# Side-chain replacements in an antibody Fv against a DGC domain protein

A strand glutamate marks the binding site on the target, a DGC domain protein from Methanosarcinales. In the starting antibody Fv, two light-chain arginines pair with it.

Target sequence: MTDNNCCCSSVVGIFPCSGGSNVGQLANQAAIEMTKNGKGNMMCTVGIGGRIAGLMKSAEGVDEIVAIDGCPLNCAKKTLKNAGIDVNEHVIITELGIKKNKDLDLKQEQVNEVLEKINS

Starting design: VH: EVQLLESGGGLVQPGGSLRLSCAASGFTGDIKYMSWVRQAPGKGLEWVSSISDSPRSTYYADSVKGRFTISRDNSKNTLYLQMNSLRAEDTAVYYCARLLFGSSSGSDKDTVWGQGTTVTVSS VL: QAVLTQPASLSASPGASASLTCTLRSGLSIEDRRIYWYQQKPGSPPQYLLRYSSDSKKQQGSGVPSRFSGSKDASANAGILLISGLQSEDEADYYCMIARLGRIVFGGGTKLTVL

Here is the predicted structure of the unmutated complex.
């Protein structure tokens, strides 16, 4: 299914923080899992920070912008807002009850906990 | 120009099943997101279920999860709602609607609603 | 707790203005959130009026008079539908709506009476 004009036709665009902490990586993994489960499309937060024209257009074409941040530093949300993109839904992993640390070896049970709490 | 036309409503006993259909016509581009919304007599609007893009995502209200299944046949431009284990509280007018249509696609299409089809669940 | 709360009824005189509120529950922010508004008359399906996120990010439905407008009250965590120059045909039920993670939430609706 190849299409020259194929671009993301997602209703929900998911922009994760991909920072160097467990919660930053959980934000990224949650975006991956939500995409795999058909809850939206993971998009490139770094590309928005860099003002990459095609990625900006893709972000402007979705109906719901979701930012997933690991912690209250709000890197994903601020990246989007600094680029003039409103964030319609904001999730902060630490506010789901997960403590921030520097362990990058994510456990599947913790990923599942995050996904369950985001959907509740 | 865009039209949504529901069918399949009727009277059914509790525990029964019905399948609603929504025929879409007049669309010039892809339909990203389609929904069923119901309204019980004298009550407000209640979202039931949605499906997005090439049936990649399905969404359900908690009140119908496990009993209702939304699906879509792209070859017929038709949206379906399979309703099983029906209960009296499912009695409503069921609308097919396109509620979300993007913010920067270059198209400012309105939301579109069908006329509704009535489902009555009664002994 | 209801995600969106609307007053059940509101009355206003012809020619006056009506301000219909749609309040988001505690824990959710109206900031940057897109609010959709619908009008429904008896016996008819709802009709789209407008959506509003900010003055620079809003959209009026086709054929909807400019006397219908959207705004927000940040201190009340609420979306606002303003109807100015009220006419008798504005008597209807009005619903607000938002999307959350691909799911749809409607407010309970406000019955507007024009007397």
């Amino acid at each position: 299914m190849t299409d020259n004009n194929c671009c993301c036709s997602s209703v929900v665009g998911i922009f994760p923080c991909s920072g160097g902490s467990n919660v930053g990586q959980l934000a990224n993994q949650a975006a991956i899992e939500m995409t795999k489960n058909g809850k939206g499309n993971m998009m490139c937060t770094v590309g928005i920070g860099g003002r990459i024209a095609g990625l900006m257009k893709s972000a402007e074409g979705v109906d719901e912008i979701v930012a997933i941040d690991g912690c209250p530093l709000n890197c994903a949300k601020k990246t989007l807002k600094n680029a003039g993109i409103d964030v319609n839904e904001h999730v902060i992993i630490t506010e789901l009850g997960i403590k921030k640390n520097k362990d990058l070896d994510l456990k599947q049970e913790q990923v599942n906990e995050v996904l369950e709490k985001i959907n509740s | 120009e865009v039209q949504l036309l529901e069918s399949g409503g009727g009277l059914v006993q509790p525990g029964g099943s019905l399948r609603l259909s929504c025929a879409a016509s007049g669309f010039t581009g892809d339909i990203k997101y389609m929904s069923w919304v119901r309204q019980a007599p004298g009550k407000g609007l209640e979202w039931v279920s949605s499906i997005s893009d090439s049936p990649r995502s399905t969404y359900y209200a908690d009140s119908v999860k496990g009993r209702f299944t939304i699906s879509r046949d792209n070859s017929k431009n038709t949206l379906y709602l399979q309703m099983n284990s029906l209960r009296a509280e499912d009695t409503a007018v069921y609308y097919c609607a396109r509620l979300l249509f993007g913010s920067s696609s270059g198209s400012d299409k309105d939301t579109v609603w069908g006329q509704g089809t009535t489902v009555t669940v009664s002994s | 707790q209801a995600v969106l709360t609307q007053p059940a009824s509101l009355s206003a005189s012809p020619g006056a203005s009506a301000s219909l509120t749609c309040t988001l529950r505690s824990g959710l922010s109206i900031e940057d959130r897109r609010i959709y508004w619908y009008q429904q008359k008896p016996g008819s399906p709802p009709q789209y009026l407008l959506r509003y996120s900010s003055d620079s990010k809003k959209q009026q439905g086709s054929g909807v008079p400019s006397r219908f407008s959207g705004s927000k009250d940040a201190s009340a965590n609420a979306g606002i539908l303003l109807i100015s120059g009220l006419q008798s045909e504005d008597e209807a039920d009005y619903y607000c709506m938002i999307a959350r993670l691909g799911r749809i939430v409607f407010g309970g609706g406000t019955k507007l009476t024009v007397l």

All structures and outcomes are computed predictions, with no laboratory measurement behind them. H: and L: mark the binder's heavy and light chains, and target residues have no prefix. Numbering is sequential along each chain. Each candidate is compared with its parent, the best design so far.

## H:S57Y and H:F101L

H:S57Y with H:F101L improves predicted binding over the starting design. In CDR-H2, H:Y57 trades serine's hydrogen bond to the G38 backbone for packing across both G38 and G40. In CDR-H3, H:L101 loses a backbone hydrogen bond to D63. The ring may suit the exposed glycine backbone, but the pose shifts and neither replacement is isolated. Both carry forward.

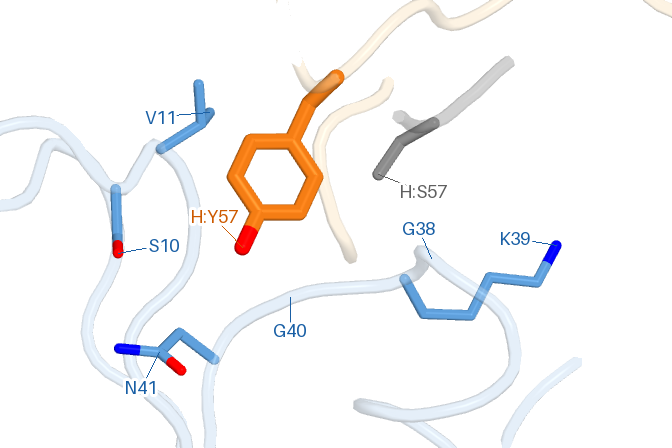
H:S57Y near G38 and G40, with the old side chain gray, the new one orange and target residues blue. Throughout, dashed lines are the polar contacts of just the one model drawn; the text follows the consensus of the predictions, so the two can differ.

## H:G102K

With H:G102K, predicted binding holds steady. This CDR-H3 position gives up its backbone hydrogen bond to D63, while the lysine bonds to the G61 backbone and rests against D63. The exchange appears even, and the parent stays.

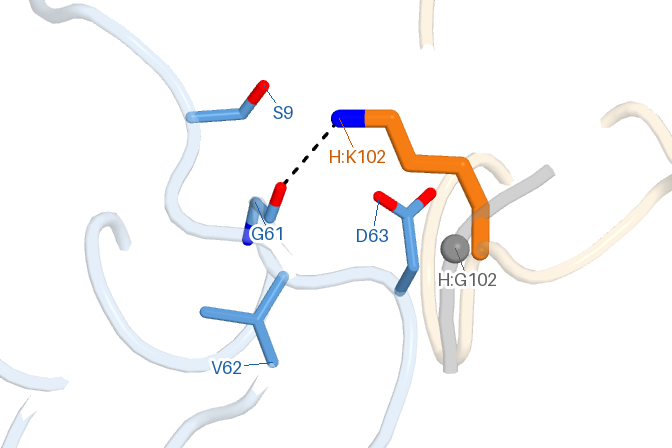
H:G102K beside G61, V62 and D63.

## H:G102R and L:D32Y

Combining H:G102R and L:D32Y does essentially nothing to modelled binding. H:R102 only grazes the target, losing the bond to D63. In CDR-L1, L:Y32 exchanges a K77 salt bridge for packing against D86 and a backbone hydrogen bond to N88. The pair is not adopted.

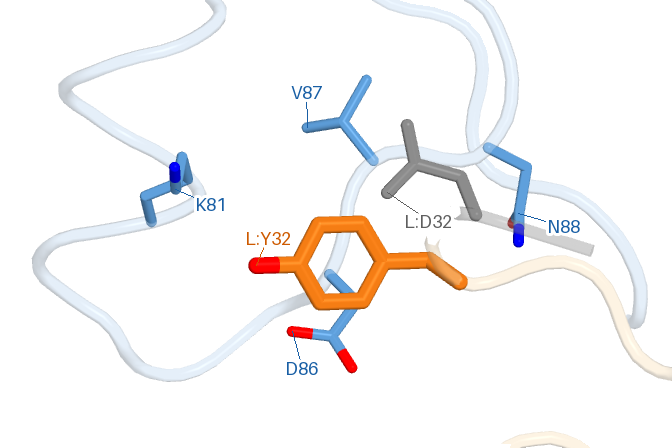
L:D32Y near D86 and N88, with the old binder laid onto the new pose.

## H:L101V and L:D32Y

H:L101V with L:D32Y is predicted to destabilize the complex. The shorter valine loses leucine's faint contact with D63, and L:Y32 makes the same exchange as before. The pose shifts, separating H:Y59 from V11 and L:K57 from G84. Because L:D32Y is tolerated in the previous pairing, valine is the likelier cause, though it is not tested alone.

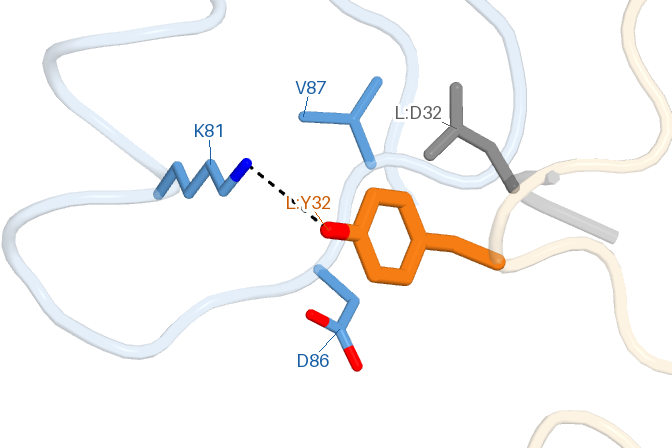
L:D32Y near K81, D86 and V87, with the old binder laid onto the new pose.

## H:Y59W and L:R100M

The candidate carrying H:Y59W and L:R100M is expected to bind less avidly than the parent. In CDR-L3, neutral methionine cannot reproduce arginine's salt bridge to E89 or its hydrogen bond to the S120 backbone. In CDR-H2, tryptophan loses tyrosine's packing against V11. Either loss could account for the decline.

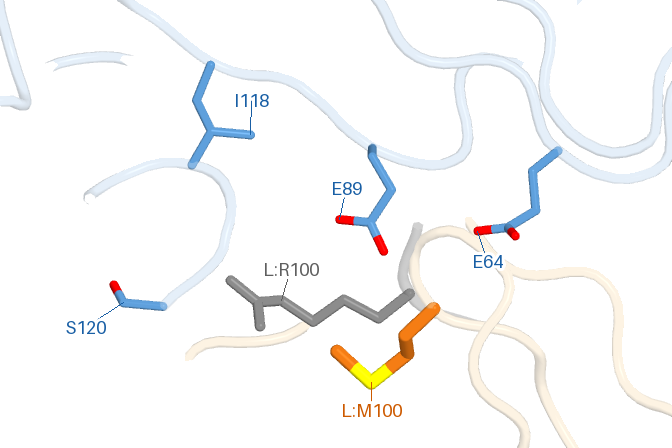
L:R100M among E64, E89, I118 and S120.

## L:L101P

Predicted affinity after L:L101P is sharply reduced. The parent's CDR-L3 leucine nestles against V66, E89 and I118 while its backbone bonds to E64. The candidate cannot be placed reliably on the target. Proline lacks an amide hydrogen and constrains the loop, so it plausibly disrupts both interactions.

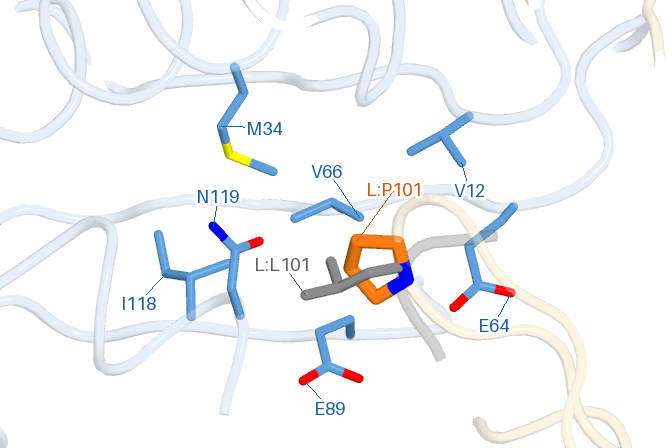
L:L101P with E64, V66, E89 and I118.

## L:K57W and L:L101E

Under L:K57W and L:L101E, computed binding deteriorates greatly, and no dependable pose emerges. Glutamate would bring a negative charge into a partly hydrophobic site flanked by E64 and E89. Tryptophan removes the CDR-L2 lysine that contacts D86 and the G84 backbone. Both may contribute.

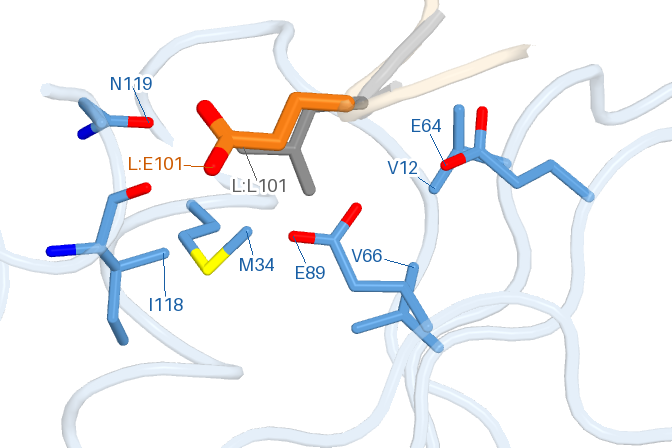
L:L101E near E64, V66 and E89, with the candidate laid onto the earlier design's pose.

## L:E31R

With L:E31R, modelled binding stays level. A CDR-L1 salt bridge to K77 gives way to two neighbouring positive charges. The contacts do not explain why this is tolerated, and the parent is retained.

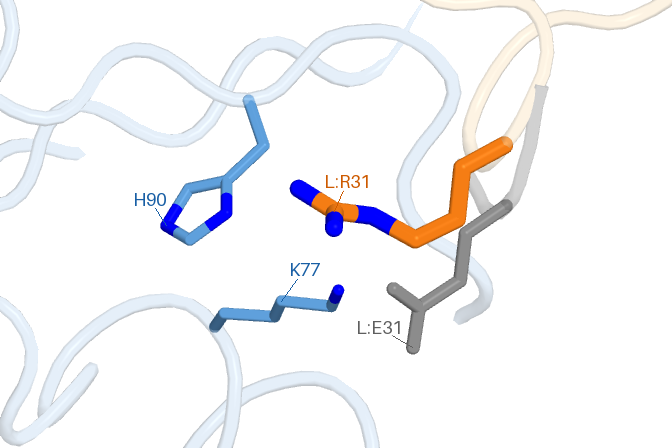
L:E31R beside target residues K77 and H90.

## H:G102R and L:S53Y

The effect of H:G102R with L:S53Y is to improve predicted binding. H:R102 lies against G61 and bonds to its backbone, replacing glycine's bond to D63. In CDR-L2, L:Y53 swaps serine's hydrogen bond to D86 for packing against that residue and a bond to the V87 backbone. Nearby, H:S104 engages E60 and L:K57 forms a salt bridge with D86. Tyrosine's longer reach may help, but its share is unresolved. Both replacements carry forward.

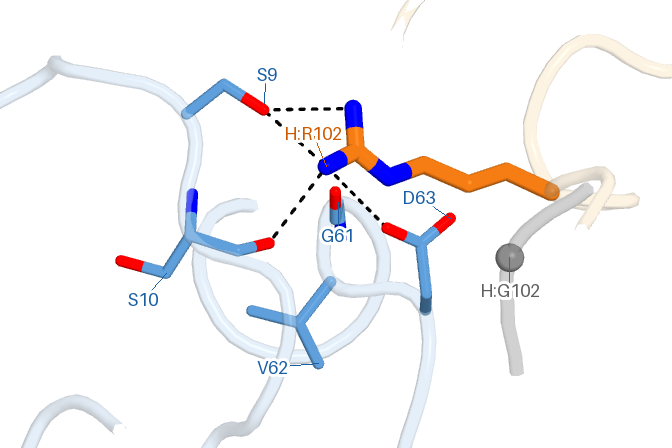
H:G102R near S9, G61 and D63.

## H:S52T and H:L100H

H:S52T with H:L100H destabilizes the modelled complex. Threonine fits more closely against V11, but the CDR-H3 histidine loses leucine's contact with D63. H:Y57 and H:Y59 also lose their packing against S10 and V11, respectively. The small local gain apparently fails to offset these losses.

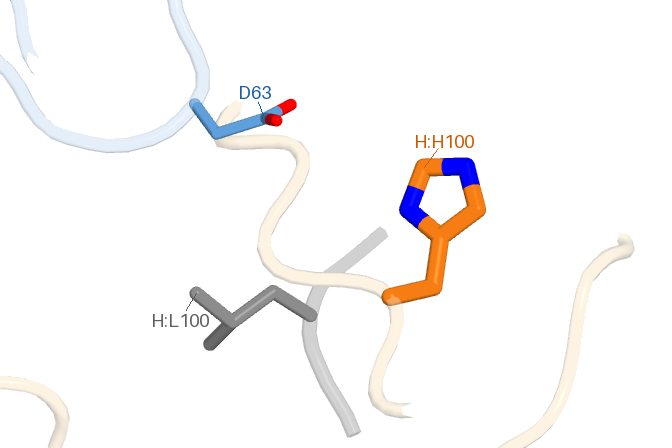
H:L100H with D63.

## H:Y57H and L:G102V

The candidate with H:Y57H and L:G102V is expected to bind far less avidly than the parent. Histidine touches G38, where tyrosine spans S10 and G40. In CDR-L3, valine meets V12 and K39 but loses glycine's backbone hydrogen bond to E64. A branched side chain may distort this loop, although the smaller heavy-chain ring could also matter.

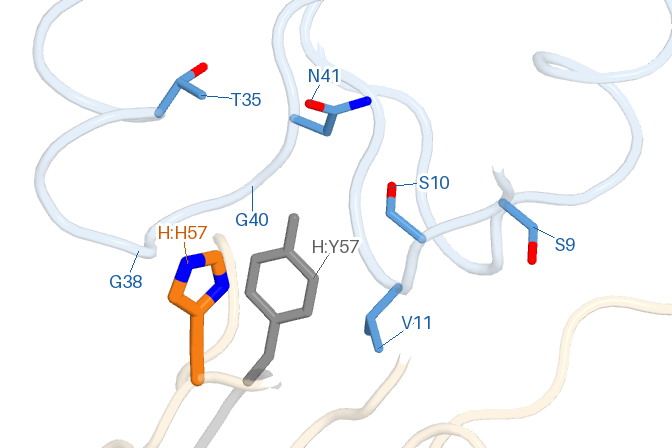
H:Y57H near S10, G38 and G40.

## L:R33K

Predicted affinity after L:R33K is improved. The CDR-L1 lysine keeps the salt bridge to E89, packs against N88 and bonds to its backbone. L:D32 also gains contact with N88, and H:Y59 with K39. The slimmer cation seems to fit this part of the target better, and it carries forward.

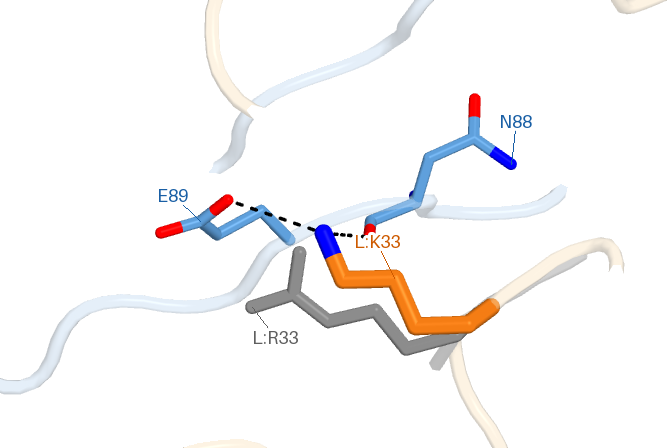
L:R33K beside N88 and E89.

## H:Y57H and L:K33N

Under H:Y57H and L:K33N, computed binding falls far below that of the parent, and the pose becomes uncertain. Short, neutral asparagine cannot sustain the E89 salt bridge, and histidine probably covers less of S10, G38 and G40. Both candidates containing H:Y57H fare poorly, but each also changes a light-chain contact.

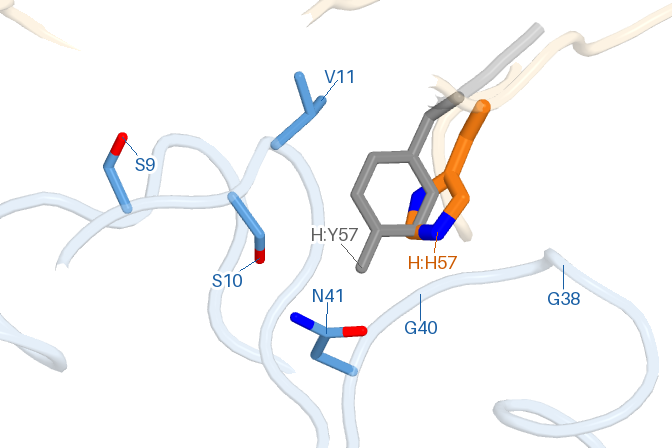
H:Y57H with S10, V11, G38 and G40.

## L:R100L and L:G102V

With L:R100L and L:G102V, predicted binding weakens severely. Leucine removes the charged group that pairs with E89 and bonds to the I118 and S120 backbones, while valine may again disturb the bond to E64. With no trustworthy pose for the candidate, these explanations remain inferences.

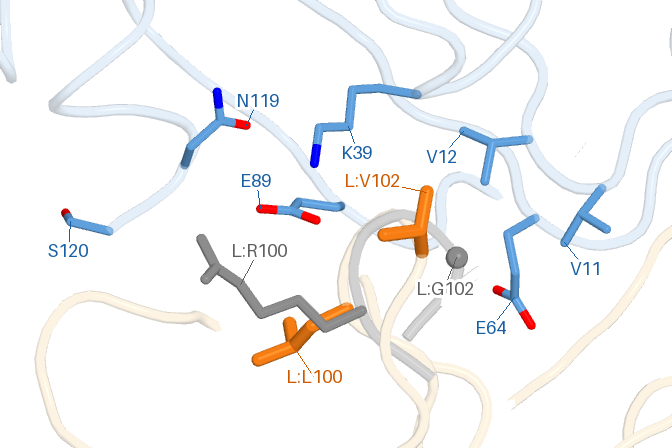
L:R100L and L:G102V near V12, K39, E64 and E89.

## H:D110N

H:D110N makes essentially no difference to predicted binding. Neither side chain at this CDR-H3 position makes lasting contact with the target. Elsewhere in the loop, H:R102 gains a salt bridge to D63 while H:S103 loses its bonds to V62, changes that may cancel. The parent stays.

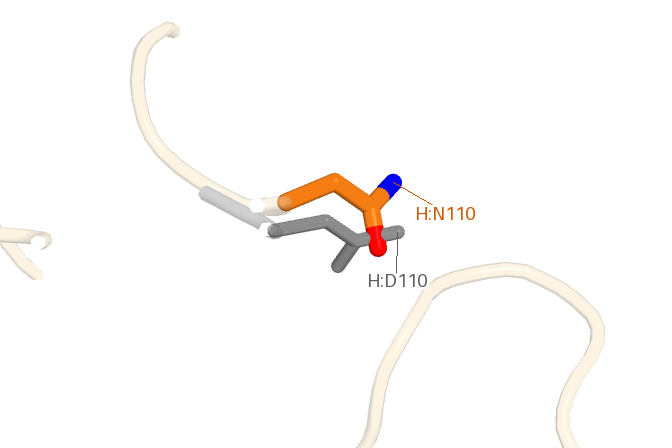
H:D110N, with no target residue close enough to be drawn.

## H:R56N and L:R100F

H:R56N with L:R100F is predicted to destabilize the complex greatly. Phenylalanine still lies against E89 and S120 but loses arginine's salt bridge and hydrogen bonds. CDR-H3 bonds to V62 and D63 also disappear. Neither H:R56 nor H:N56 engages the target consistently, which points toward L:R100F without excluding an indirect heavy-chain effect.

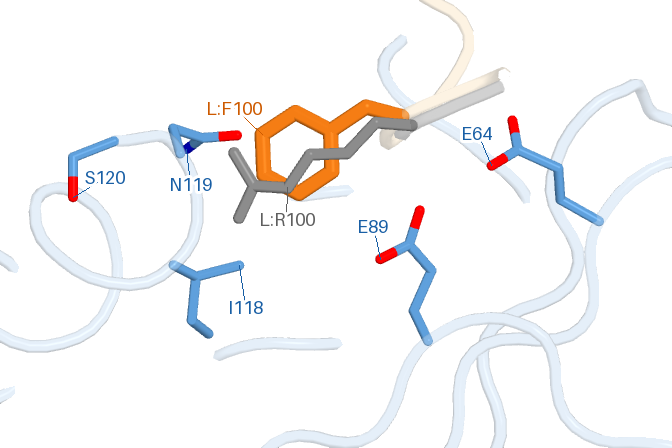
L:R100F among E89, I118 and S120.

## The resulting design

The best design carries H:S57Y, H:F101L, H:G102R, L:R33K and L:S53Y. It is predicted to bind far better than the starting design, with a confidently modelled interface.

Final sequence: VH: EVQLLESGGGLVQPGGSLRLSCAASGFTGDIKYMSWVRQAPGKGLEWVSSISDSPRYTYYADSVKGRFTISRDNSKNTLYLQMNSLRAEDTAVYYCARLLLRSSSGSDKDTVWGQGTTVTVSS VL: QAVLTQPASLSASPGASASLTCTLRSGLSIEDKRIYWYQQKPGSPPQYLLRYYSDSKKQQGSGVPSRFSGSKDASANAGILLISGLQSEDEADYYCMIARLGRIVFGGGTKLTVL

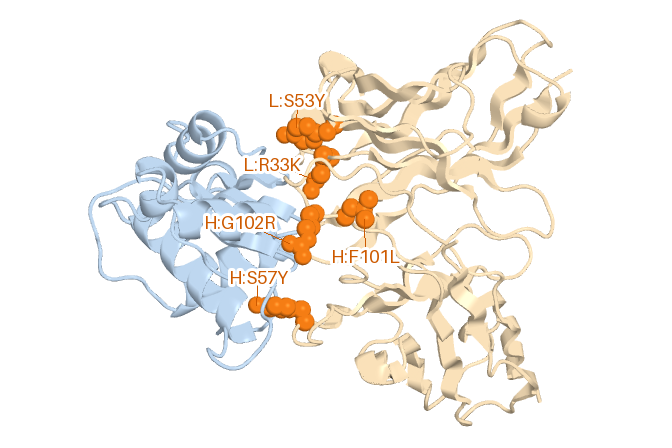
The final complex, with the target pale blue, the binder pale orange and side chains that differ from the start as orange spheres.

The predictions favor positive charge around E89: arginine at L:100, which also reaches the target's C-terminal backbone, and lysine at L:33, the only gain traced to a single replacement. Beside them, they favor leucine at L:101 against I118 and glycine at L:102, both offering backbone hydrogen bonds to E64.

Around this core, the favored design places tyrosines at H:57 and H:59 over the S10–V11 and G38–G40 loops, and tyrosine at L:53 with lysine at L:57 against D86. Leucine at H:100 and the backbone of H:R102 meet D63. These preferences rest on paired replacements and are less certain individually.

Charge changes at L:31 and H:110 are tolerated without predicted benefit. The predictions clearly disfavor proline at L:101. They also disfavor combinations that put an acid there, remove the charge at L:100 or L:33, place valine at L:102, or reduce the H:57 ring to histidine.